# Reshaping a minibinder against a bacterial aldolase-family protein

A phenylalanine in a loop, just ahead of a helix, was the landmark of this site on a bacterial HpcH/HpaI aldolase/citrate lyase family protein. Facing it was a 71-residue minibinder with three helices and a very acidic loop.

Target: MAIDLMYITNRPEIARIAEKADVDRIFIDMEYIGKGLRQGGMDTVQNHHTIDDIRTIRKCVTKSKIQVRINPIHEAIYDYFDTEDEVHAAVDAGADVLMLPMYRTVADVERFVKAVNGKATTLLLAETIEAADIMQEVVKITEVDEIHLGLNDMHLAKGMKFMFELLADGTVDELCNIIKPSGKKYGFGGIARLGYGTLPAEKIIMDHYRIGSTMAILSRSFCNVDKIEHIDEIRDIFTCEVARIREAEKEYAKFSMEDFDANHQAVIKLVNQIKSTL

Starting binder: EELTEEERAQIEALEAQLREFVEEYDDDDDDDYTEESIAANLVLAVLAVADVDVSDAQIAVLLQRVRELLQ

Backbone model:
């Protein structure tokens, strides 16, 4: 029941550190089409990694999987290839897992899995209202291997004020309970260092265990490599903090469902109290 | 609307942890939040770690405190 930890980087030295620390996936993010518009022009980080980044990371990691977020379903544009060519290039470059963001229809999903053609693990990022609405249909598609719930974009689409409202209103539970009988792997949201982040990692990891989620993204606040000058400090953070997560998981493996439910109810109470004050 | 002396003391006890979480906050994440969402998330984080019950008035003060610290 260990959680697959994913970290976004295109820097080989960071990928090697993360792998040595037992991070499960190095996450290459190629998504840029339409991203600025849906985030309302906010000053946000857009990674815009490339196919060549996949090749570079392939050369330096062997234990960790390479997970690539491609662009939403798209036709060829001026200097960028269509979905099928993007998928084929990512696979050829060494991607182990392909993540499809911002899908809205079953046809989007079918086009994606057909393009992958069994040559990589297929991971859907369910982050739109439409993706949530079609979950019952999507879980029946054999060629879909994994589904991750993107809480940030989903809460924005629903007009919510902060993303943990999706945890408190039962949306995460409903969607995960639709996926669980299919046997597909699923996850949601992100994790910071223990004792840090927007929702403390301890509370969110326990909620992953409650619902049977086995994937989570390590947030930039887990380790902001762009704001840390010395590589030895980065190495120490990854080594110590991933180990702390793994030790916490050993303790959570001993917890009863009643313990997980109590944690969930405590989180819901706080989220609803804060929401009512906003 | 006015905090009791006990409620103020509780806010003061949380102050160091609140400052630490605000200092460690990184607004460059791929899952970037609105300013309102950021404040809500940081207050949630502090209260969840401290495992304390607080009043709605205290939450309003904490939210305002986070907004001030983020400036």
């Amino acid at each position: 029941m260990a959680i697959d930890l994913m970290y976004i980087t295109n820097r080989p030295e960071i990928a090697r550190i993360a792998e040595k620390a037992d991070v499960d996936r190095i996450f290459i993010d190629m998504e840029y089409i339409g991203k600025g518009l849906r985030q309302g022009g906010m000053d946000t980080v857009q990674n815009h990694h490339t196919i060549d980044d996949i090749r570079t990371i392939r050369k330096c990691v062997t234990k960790s999987k390479i997970q690539v977020r491609i662009n939403p379903i798209h036709e060829a544009i001026y200097d960028y290839f269509d979905t099928e060519d993007e998928v084929h290039a990512a696979v050829d470059a060494g991607a182990d897992v392909l993540m499809l963001p911002m899908y809205r229809t079953v046809a989007d999903v079918e086009r994606f899995v057909k393009a992958v053609n069994g040559k990589a693990t297929t991971l859907l990022l369910a982050e739109t209202i439409e993706a949530a609405d079609i979950m019952q249909e999507v879980v029946k598609i054999t060629e879909v291997d994994e589904i991750h719930l993107g809480l940030n974009d989903m809460h924005l689409a629903k007009g919510m004020k902060f993303m943990f409202e999706l945890l408190a209103d039962g949306t995460v539970d409903e969607l995960c309970n639709i996926i669980k009988p299919s046997g597909k792997k699923y996850g949601f949201g992100g994790i910071a260092r223990l004792g840090y982040g927007t929702l403390p990692a301890e509370k969110i990891i326990m909620d992953h265990y409650r619902i049977g989620s086995t994937m989570a993204i390590l947030s930039r606040s887990f380790c902001n490599v762009d704001k840390i000058e010395h590589i030895d400090e980065i190495r120490d953070i990854f080594t110590c903090e991933v180990a702390r997560i793994r030790e916490a998981e050993k303790e959570y493996a001993k917890f009863s469902m009643e313990d997980f439910d109590a944690n969930h109810q405590a989180v819901i109470k706080l989220v609803n109290q804060i929401k009512s004050t906003l | 609307e006015e905090l009791t002396e006990e409620e103020r003391a509780q806010i003061e006890a949380l102050e160091a942890q609140l400052r630490e979480f605000v200092e460690e906050y990184d607004d460059d994440d791929d899952d970037d939040y609105t300013e309102e969402s950021i404040a809500a998330n940081l207050v949630l984080a502090v209260l969840a770690v401290a495992d304390v019950d607080v009043s709605d008035a205290q939450i309003a003060v904490l939210l305002q405190r986070v907004r001030e610290l983020l400036q």

That phenylalanine, target Phe162, lay against the binder's second helix. Every structure and binding verdict here was computed from a modelled interface, not measured. Each variant was built on the parent sequence, meaning the best design up to that point.

## Phe21Ser/Glu36Trp/Arg67Val

Binder Glu36 made a salt bridge to target Lys161 and touched Leu278, while binder Phe21 and Arg67 only grazed the target. In two words, the prediction was far worse. Trp36 kept only the Leu278 contact. The lost bridge or a disturbed binder fold may have contributed.

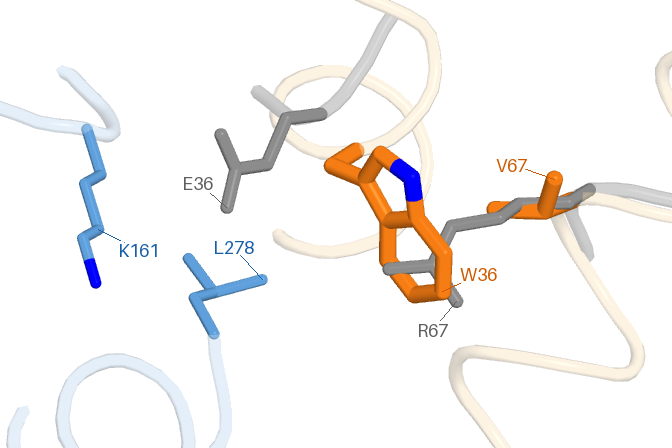
Glu36Trp and Arg67Val near target Lys161 and Leu278, with old side chains gray, new ones orange and target residues blue. Dashes in these pictures mark polar contacts in a single prediction; the text goes by what most predictions agree on, which may be fewer bonds.

## Asp28Glu/Tyr33Gln/Asn41Gln

Binder Asp28 touched target Val45 and Arg220, binder Tyr33 made glancing contacts, and binder Asn41 rested on target Thr198. This form was predicted to outperform the parent sequence, and replaced it. Glu28 formed a salt bridge to Arg220 and Gln41 reached target Phe162 and Phe164, although binder Glu36 lost its bridge. Longer reach at either position probably helped.

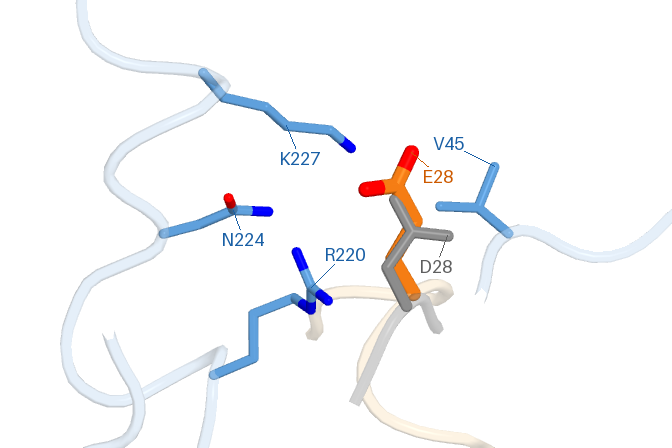
Asp28Glu beside target Val45, Arg220, Asn224 and Lys227.

## Ala45Gly

Ala45, in the binder's second helix, lay against target Pro200. Given glycine, the variant was expected to surpass the parent sequence in binding, and was kept. Gly45 made a backbone-to-backbone hydrogen bond with target Thr198. Glycine usually costs helix stability, but removing the methyl apparently let the chains draw closer.

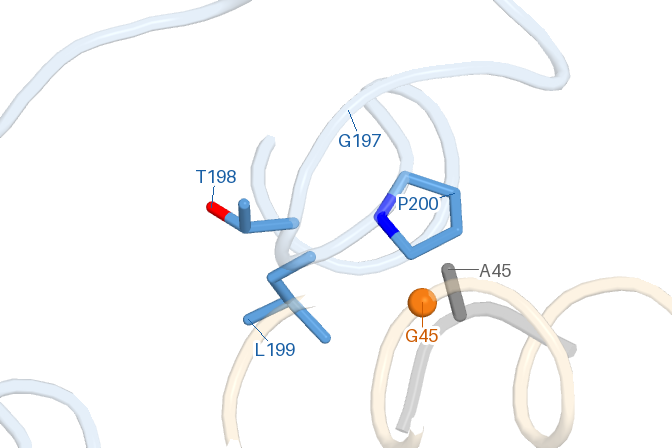
Ala45Gly against target Gly197, Thr198, Leu199 and Pro200.

## Asp31Asn/Gln41Leu/Val49Asp

The backbone of binder Asp31 bonded to target Asn152, Gln41 lay among target Phe162, Met163, Phe164 and Thr198, and Val49 covered target Gly195 and Pro200. The variant lost on predicted affinity. The Asn152, Met163 and Gly195 contacts disappeared, and placing a carboxylate against proline may have added a desolvation cost.

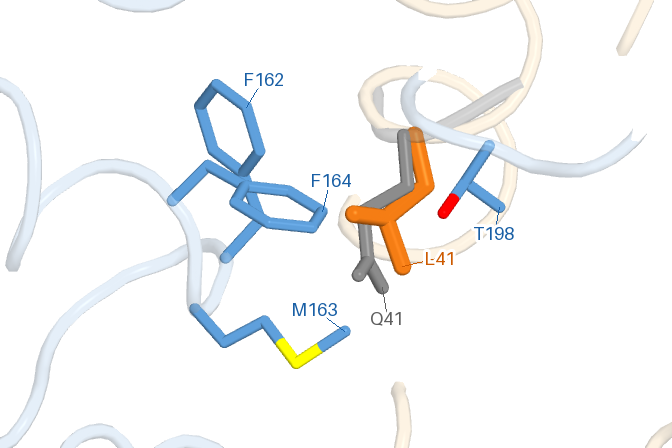
Gln41Leu among target Phe162, Met163, Phe164 and Thr198.

## Ala40Leu

Ala40, on the binder's second helix, sat against target Phe162 and Leu278. The model suggested that leucine severely hindered recognition. Leu40 kept both contacts and added target Lys161, but binder Glu20, Tyr25 and Asp26 lost packing. The extra bulk probably shifted the whole binder.

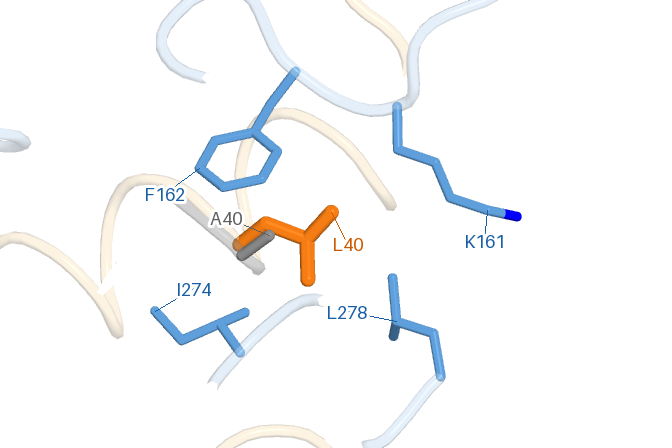
Ala40Leu beside target Lys161, Phe162 and Leu278.

## Glu20Tyr/Gln41Asn/Leu63Trp

Binder Glu20 hydrogen-bonded to target Tyr196, Gln41 met the target's Phe162 patch, and Leu63 touched target Thr277 and Leu278. The computed verdict, briefly, was much worse. No reliable pose emerged, so contacts could not explain it.

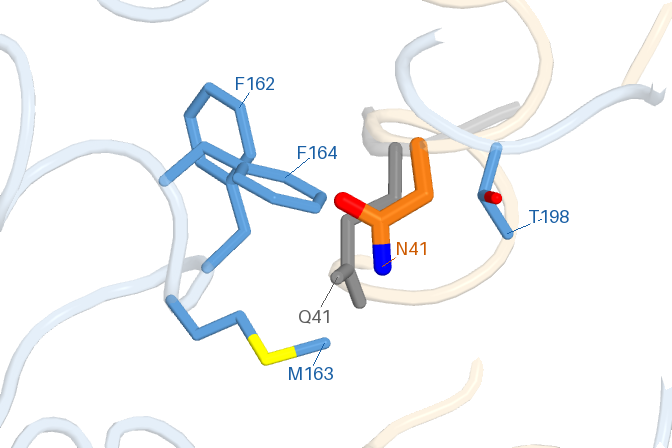
Gln41Asn with target Phe162, Met163, Phe164 and Thr198.

## Glu24Phe/Asp30Phe/Ala48Leu

Binder Glu24 leaned on target Tyr196, Asp30 brushed target Asn152, and Ala48 touched target Pro200. This form performed better in the model and became the parent sequence. Phe24 spread over target Ala192, Arg193, Tyr196 and Ser221, Phe30 found target Thr198, and Leu48 added target Lys203, Val267 and Leu270. Burying more nonpolar surface probably helped, though no single change could be credited.

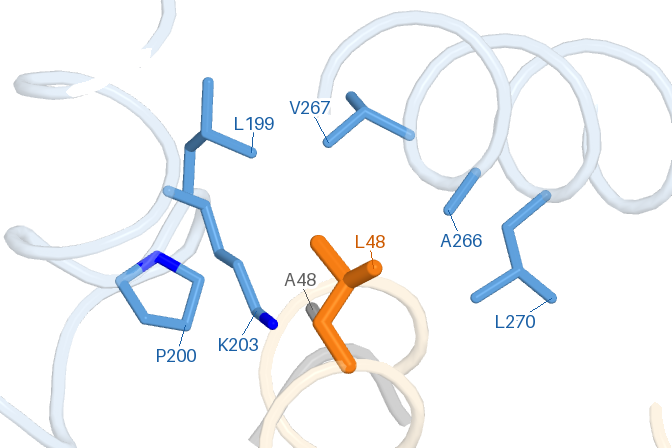
Ala48Leu among target Pro200, Lys203, Val267 and Leu270.

## Phe24His/Asp29Arg/Asp56Leu

Binder Phe24 covered the target's Tyr196 patch, Asp29 hydrogen-bonded to target Arg220 and Ser221, and Asp56 to target Gln273. With these changes, binding was expected to fall far short of the parent sequence. His24 retained only Tyr196, Arg29 had no lasting contact, and Leu56 traded its bond for packing. Arginine probably could not replace a carboxylate that accepted backbone hydrogen bonds.

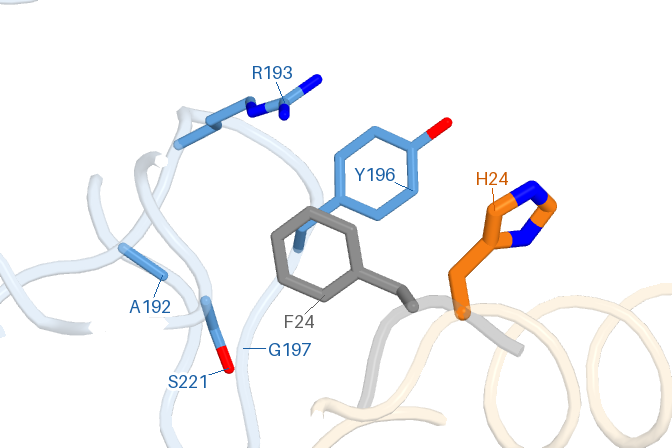
Phe24His near target Ala192, Arg193, Tyr196 and Ser221.

## Asp29Pro/Gln33Glu/Leu47Met

Binder Asp29 held target Arg220 and Ser221, Gln33 bonded to target Asn152, and Leu47 touched target Leu270. The variant lost heavily on predicted affinity. Met47 kept its contact, but Pro29 let go, Glu33 lost its bond, and binder Asp32 approached the like-charged target Asp153. The loop had probably lost its anchoring.

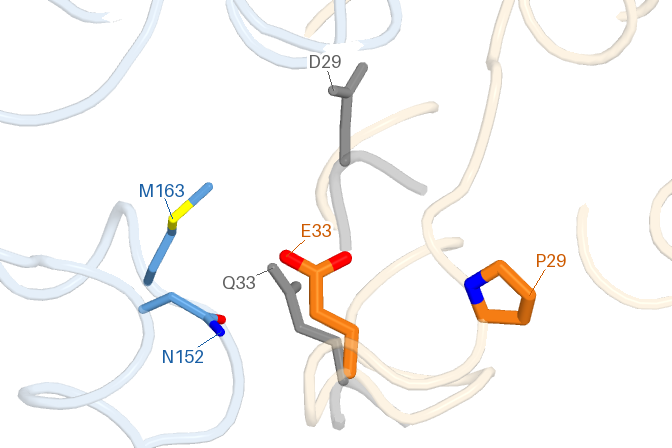
Asp29Pro and Gln33Glu near target Asn152 and Met163, with the old binder laid onto the new pose.

## Asp32Ala/Ala40Glu/Leu63Ile

Binder Asp32 touched target Gln39, while binder Ala40 and Leu63 shared target Leu278. Modelling suggested that these changes greatly impaired recognition. The binder could not be placed with confidence, so crowding by a charged Glu40 remained only a guess.

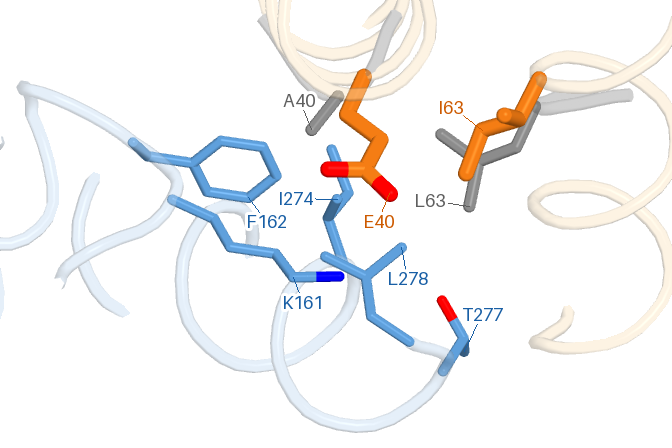
Ala40Glu and Leu63Ile near target Phe162, Thr277 and Leu278.

## Ser37Val

Ser37, early in the binder's second helix, hydrogen-bonded to the backbone of target Lys161 and touched Phe162. I would sum up the prediction as far worse. Val37 merely rested against Lys161, and the binder's loop lost some contacts. The missing hydroxyl, perhaps with the added branching, was the likely cause.

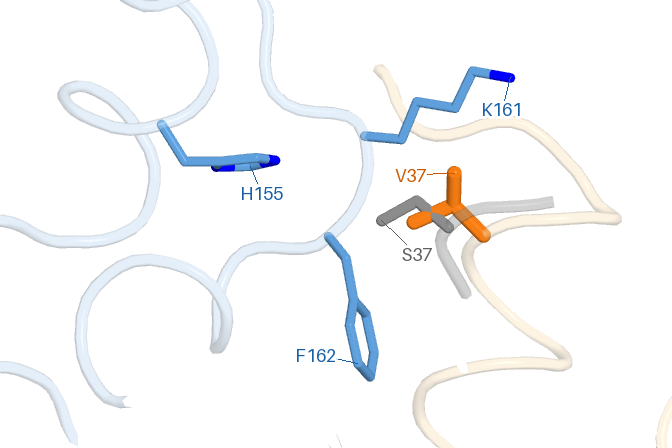
Ser37Val beside target His155, Lys161 and Phe162.

## Phe24Glu/Asp31Glu/Asp32Gly

Binder Phe24 lay across the target's Tyr196 patch, Asp31 bonded to target Asn152, and Asp32 touched target Gln39. This form was predicted to perform on a par with the parent sequence, which stayed. Glu24 and Gly32 made only faint contacts, while Glu31 kept the Asn152 bond and added one to Gln39. Either that compensated, or Phe24 mattered less than its contacts implied.

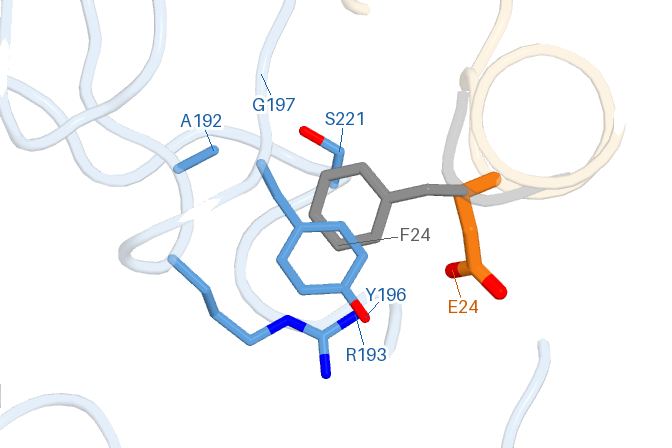
Phe24Glu near target Ala192, Arg193, Tyr196 and Ser221.

## Asp31Gln/Gln33Trp/Gln41Met

Binder Asp31 and Gln33 both bonded to target Asn152, and Gln41 touched target Phe162, Phe164 and Thr198. Given these changes, the variant was expected to bind less well. Trp33 gained packing, but Gln31 lost its bond, Met41 kept only Phe164, and binder Gly45 lost its bond to Thr198. Those losses seemingly outweighed the larger ring's contribution.

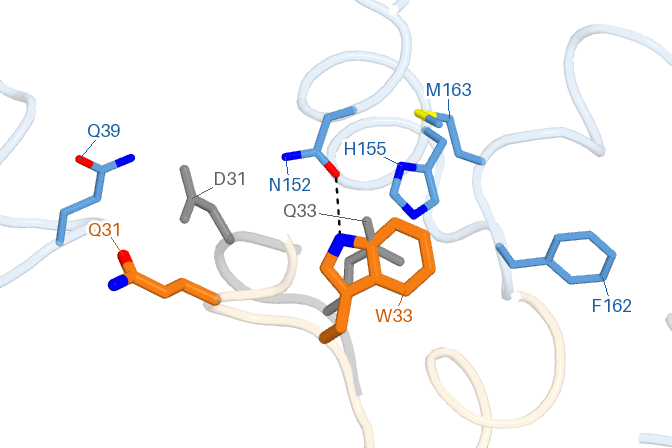
Gln33Trp and Asp31Gln near target Gln39, Asn152, His155 and Phe162.

## Asp31Thr/Asp32Ile/Ala40Ile

Binder Asp31 and Asp32 met target Asn152 and Gln39 respectively, and Ala40 sat against target Phe162 and Leu278. The variant trailed the parent sequence on predicted affinity. Thr31 moved to target Asp43, and Ile32 made little contact. Ile40 kept its partners, but binder Glu36 and Leu63 came off Leu278, again suggesting crowding.

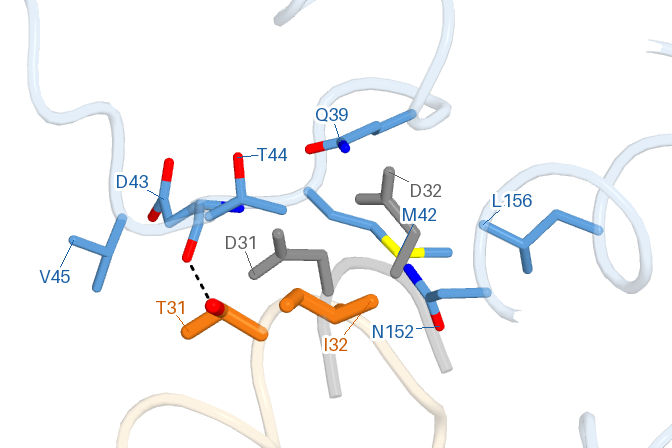
Asp32Ile and Asp31Thr near target Gln39, Asp43, Asn152 and Leu156.

## Asp26Asn

Asp26, in the binder's loop, hydrogen-bonded to target Asn224 and paired with Lys227. The model suggested that recognition was essentially unaffected, and the change was not kept. Asn26 lost the salt bridge but retained the Asn224 bond and added a backbone bond to target Ser221, so the charge appeared dispensable.

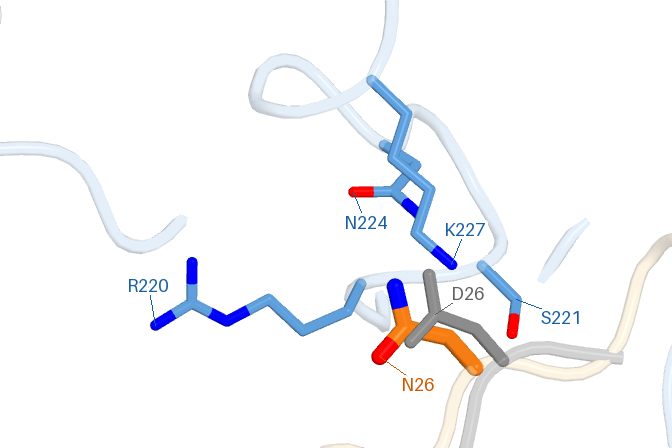
Asp26Asn beside target Arg220, Ser221, Asn224 and Lys227.

## Asp26Asn/Leu44Trp/Asp56Phe

Binder Leu44 nestled among target Phe164, Leu270, Val271 and Ile274, while binder Asp26 and Asp56 bonded to target Asn224 and Gln273. In short, the prediction was much worse. There was no trustworthy pose to inspect. Since Asp26Asn alone was neutral, suspicion fell on the two aromatics, particularly tryptophan in a leucine-sized space.

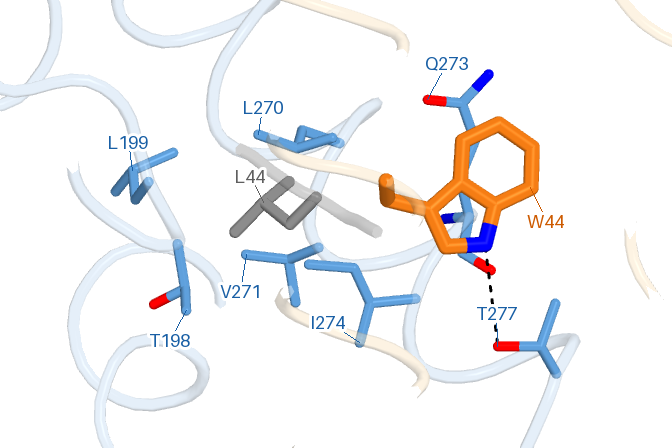
Leu44Trp among target Leu199, Leu270, Val271 and Ile274.

## Phe24Thr/Asp26Gln/Ile59Gln

Binder Phe24 and Asp26 shared target Ser221, and Ile59, on the third helix, lay against target Gln273, Ile274 and Thr277. This form was predicted to perform far below the parent sequence. Gln59 added hydrogen bonds, but Thr24 and Gln26 largely left the surface. The new bonds probably could not repay those losses and the burial of an amide.

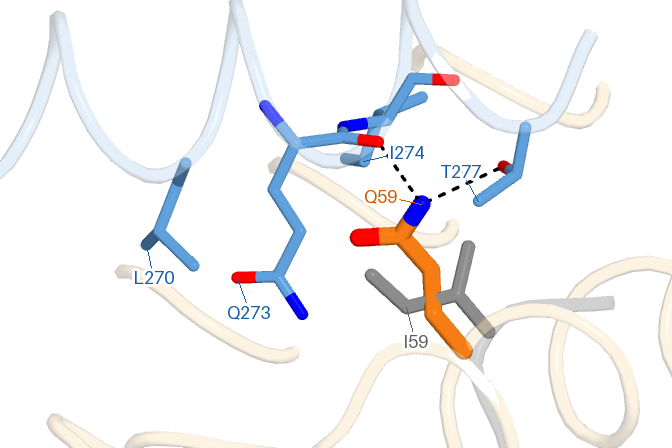
Ile59Gln against target Leu270, Gln273, Ile274 and Thr277.

## The resulting design and what the target wanted

The best design carried Asp28Glu/Tyr33Gln/Asn41Gln, Ala45Gly and Glu24Phe/Asp30Phe/Ala48Leu. It was predicted to bind far better than the start, with a confidently modelled interface.

Final binder: EELTEEERAQIEALEAQLREFVEFYDDEDFDDQTEESIAAQLVLGVLLVADVDVSDAQIAVLLQRVRELLQ

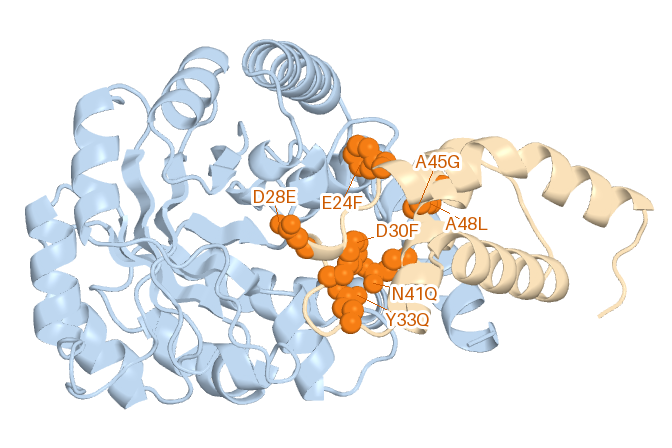
The final complex, with the target pale blue, the binder pale orange and side chains that differ from the start as orange spheres.

The predictions favored a closely seated second helix. Single changes gave the firmest evidence: glycine at binder position 45 against target Thr198, a small alanine at 40 against target Phe162 and Leu278, and serine at 37 bonding to the target backbone. Combined changes, less conclusively, supported glutamine at 41 and leucines at 44 and 48 on the target's nonpolar surface around Phe164, Pro200 and Leu270.

In the binder's loop, they favored hydrogen bonds from Asp29 to target Arg220 and Ser221, and from positions 31 and 33 to target Asn152. Position 26 accepted aspartate or asparagine, and Phe24 seemed replaceable. On the third helix, binder Asp56, Ile59 and Leu63 lined the target's C-terminal end, though none was changed alone. The predictions argued against bulk at 40, valine at 37 and, more tentatively, tryptophan at 44 or giving up the carboxylate at 29.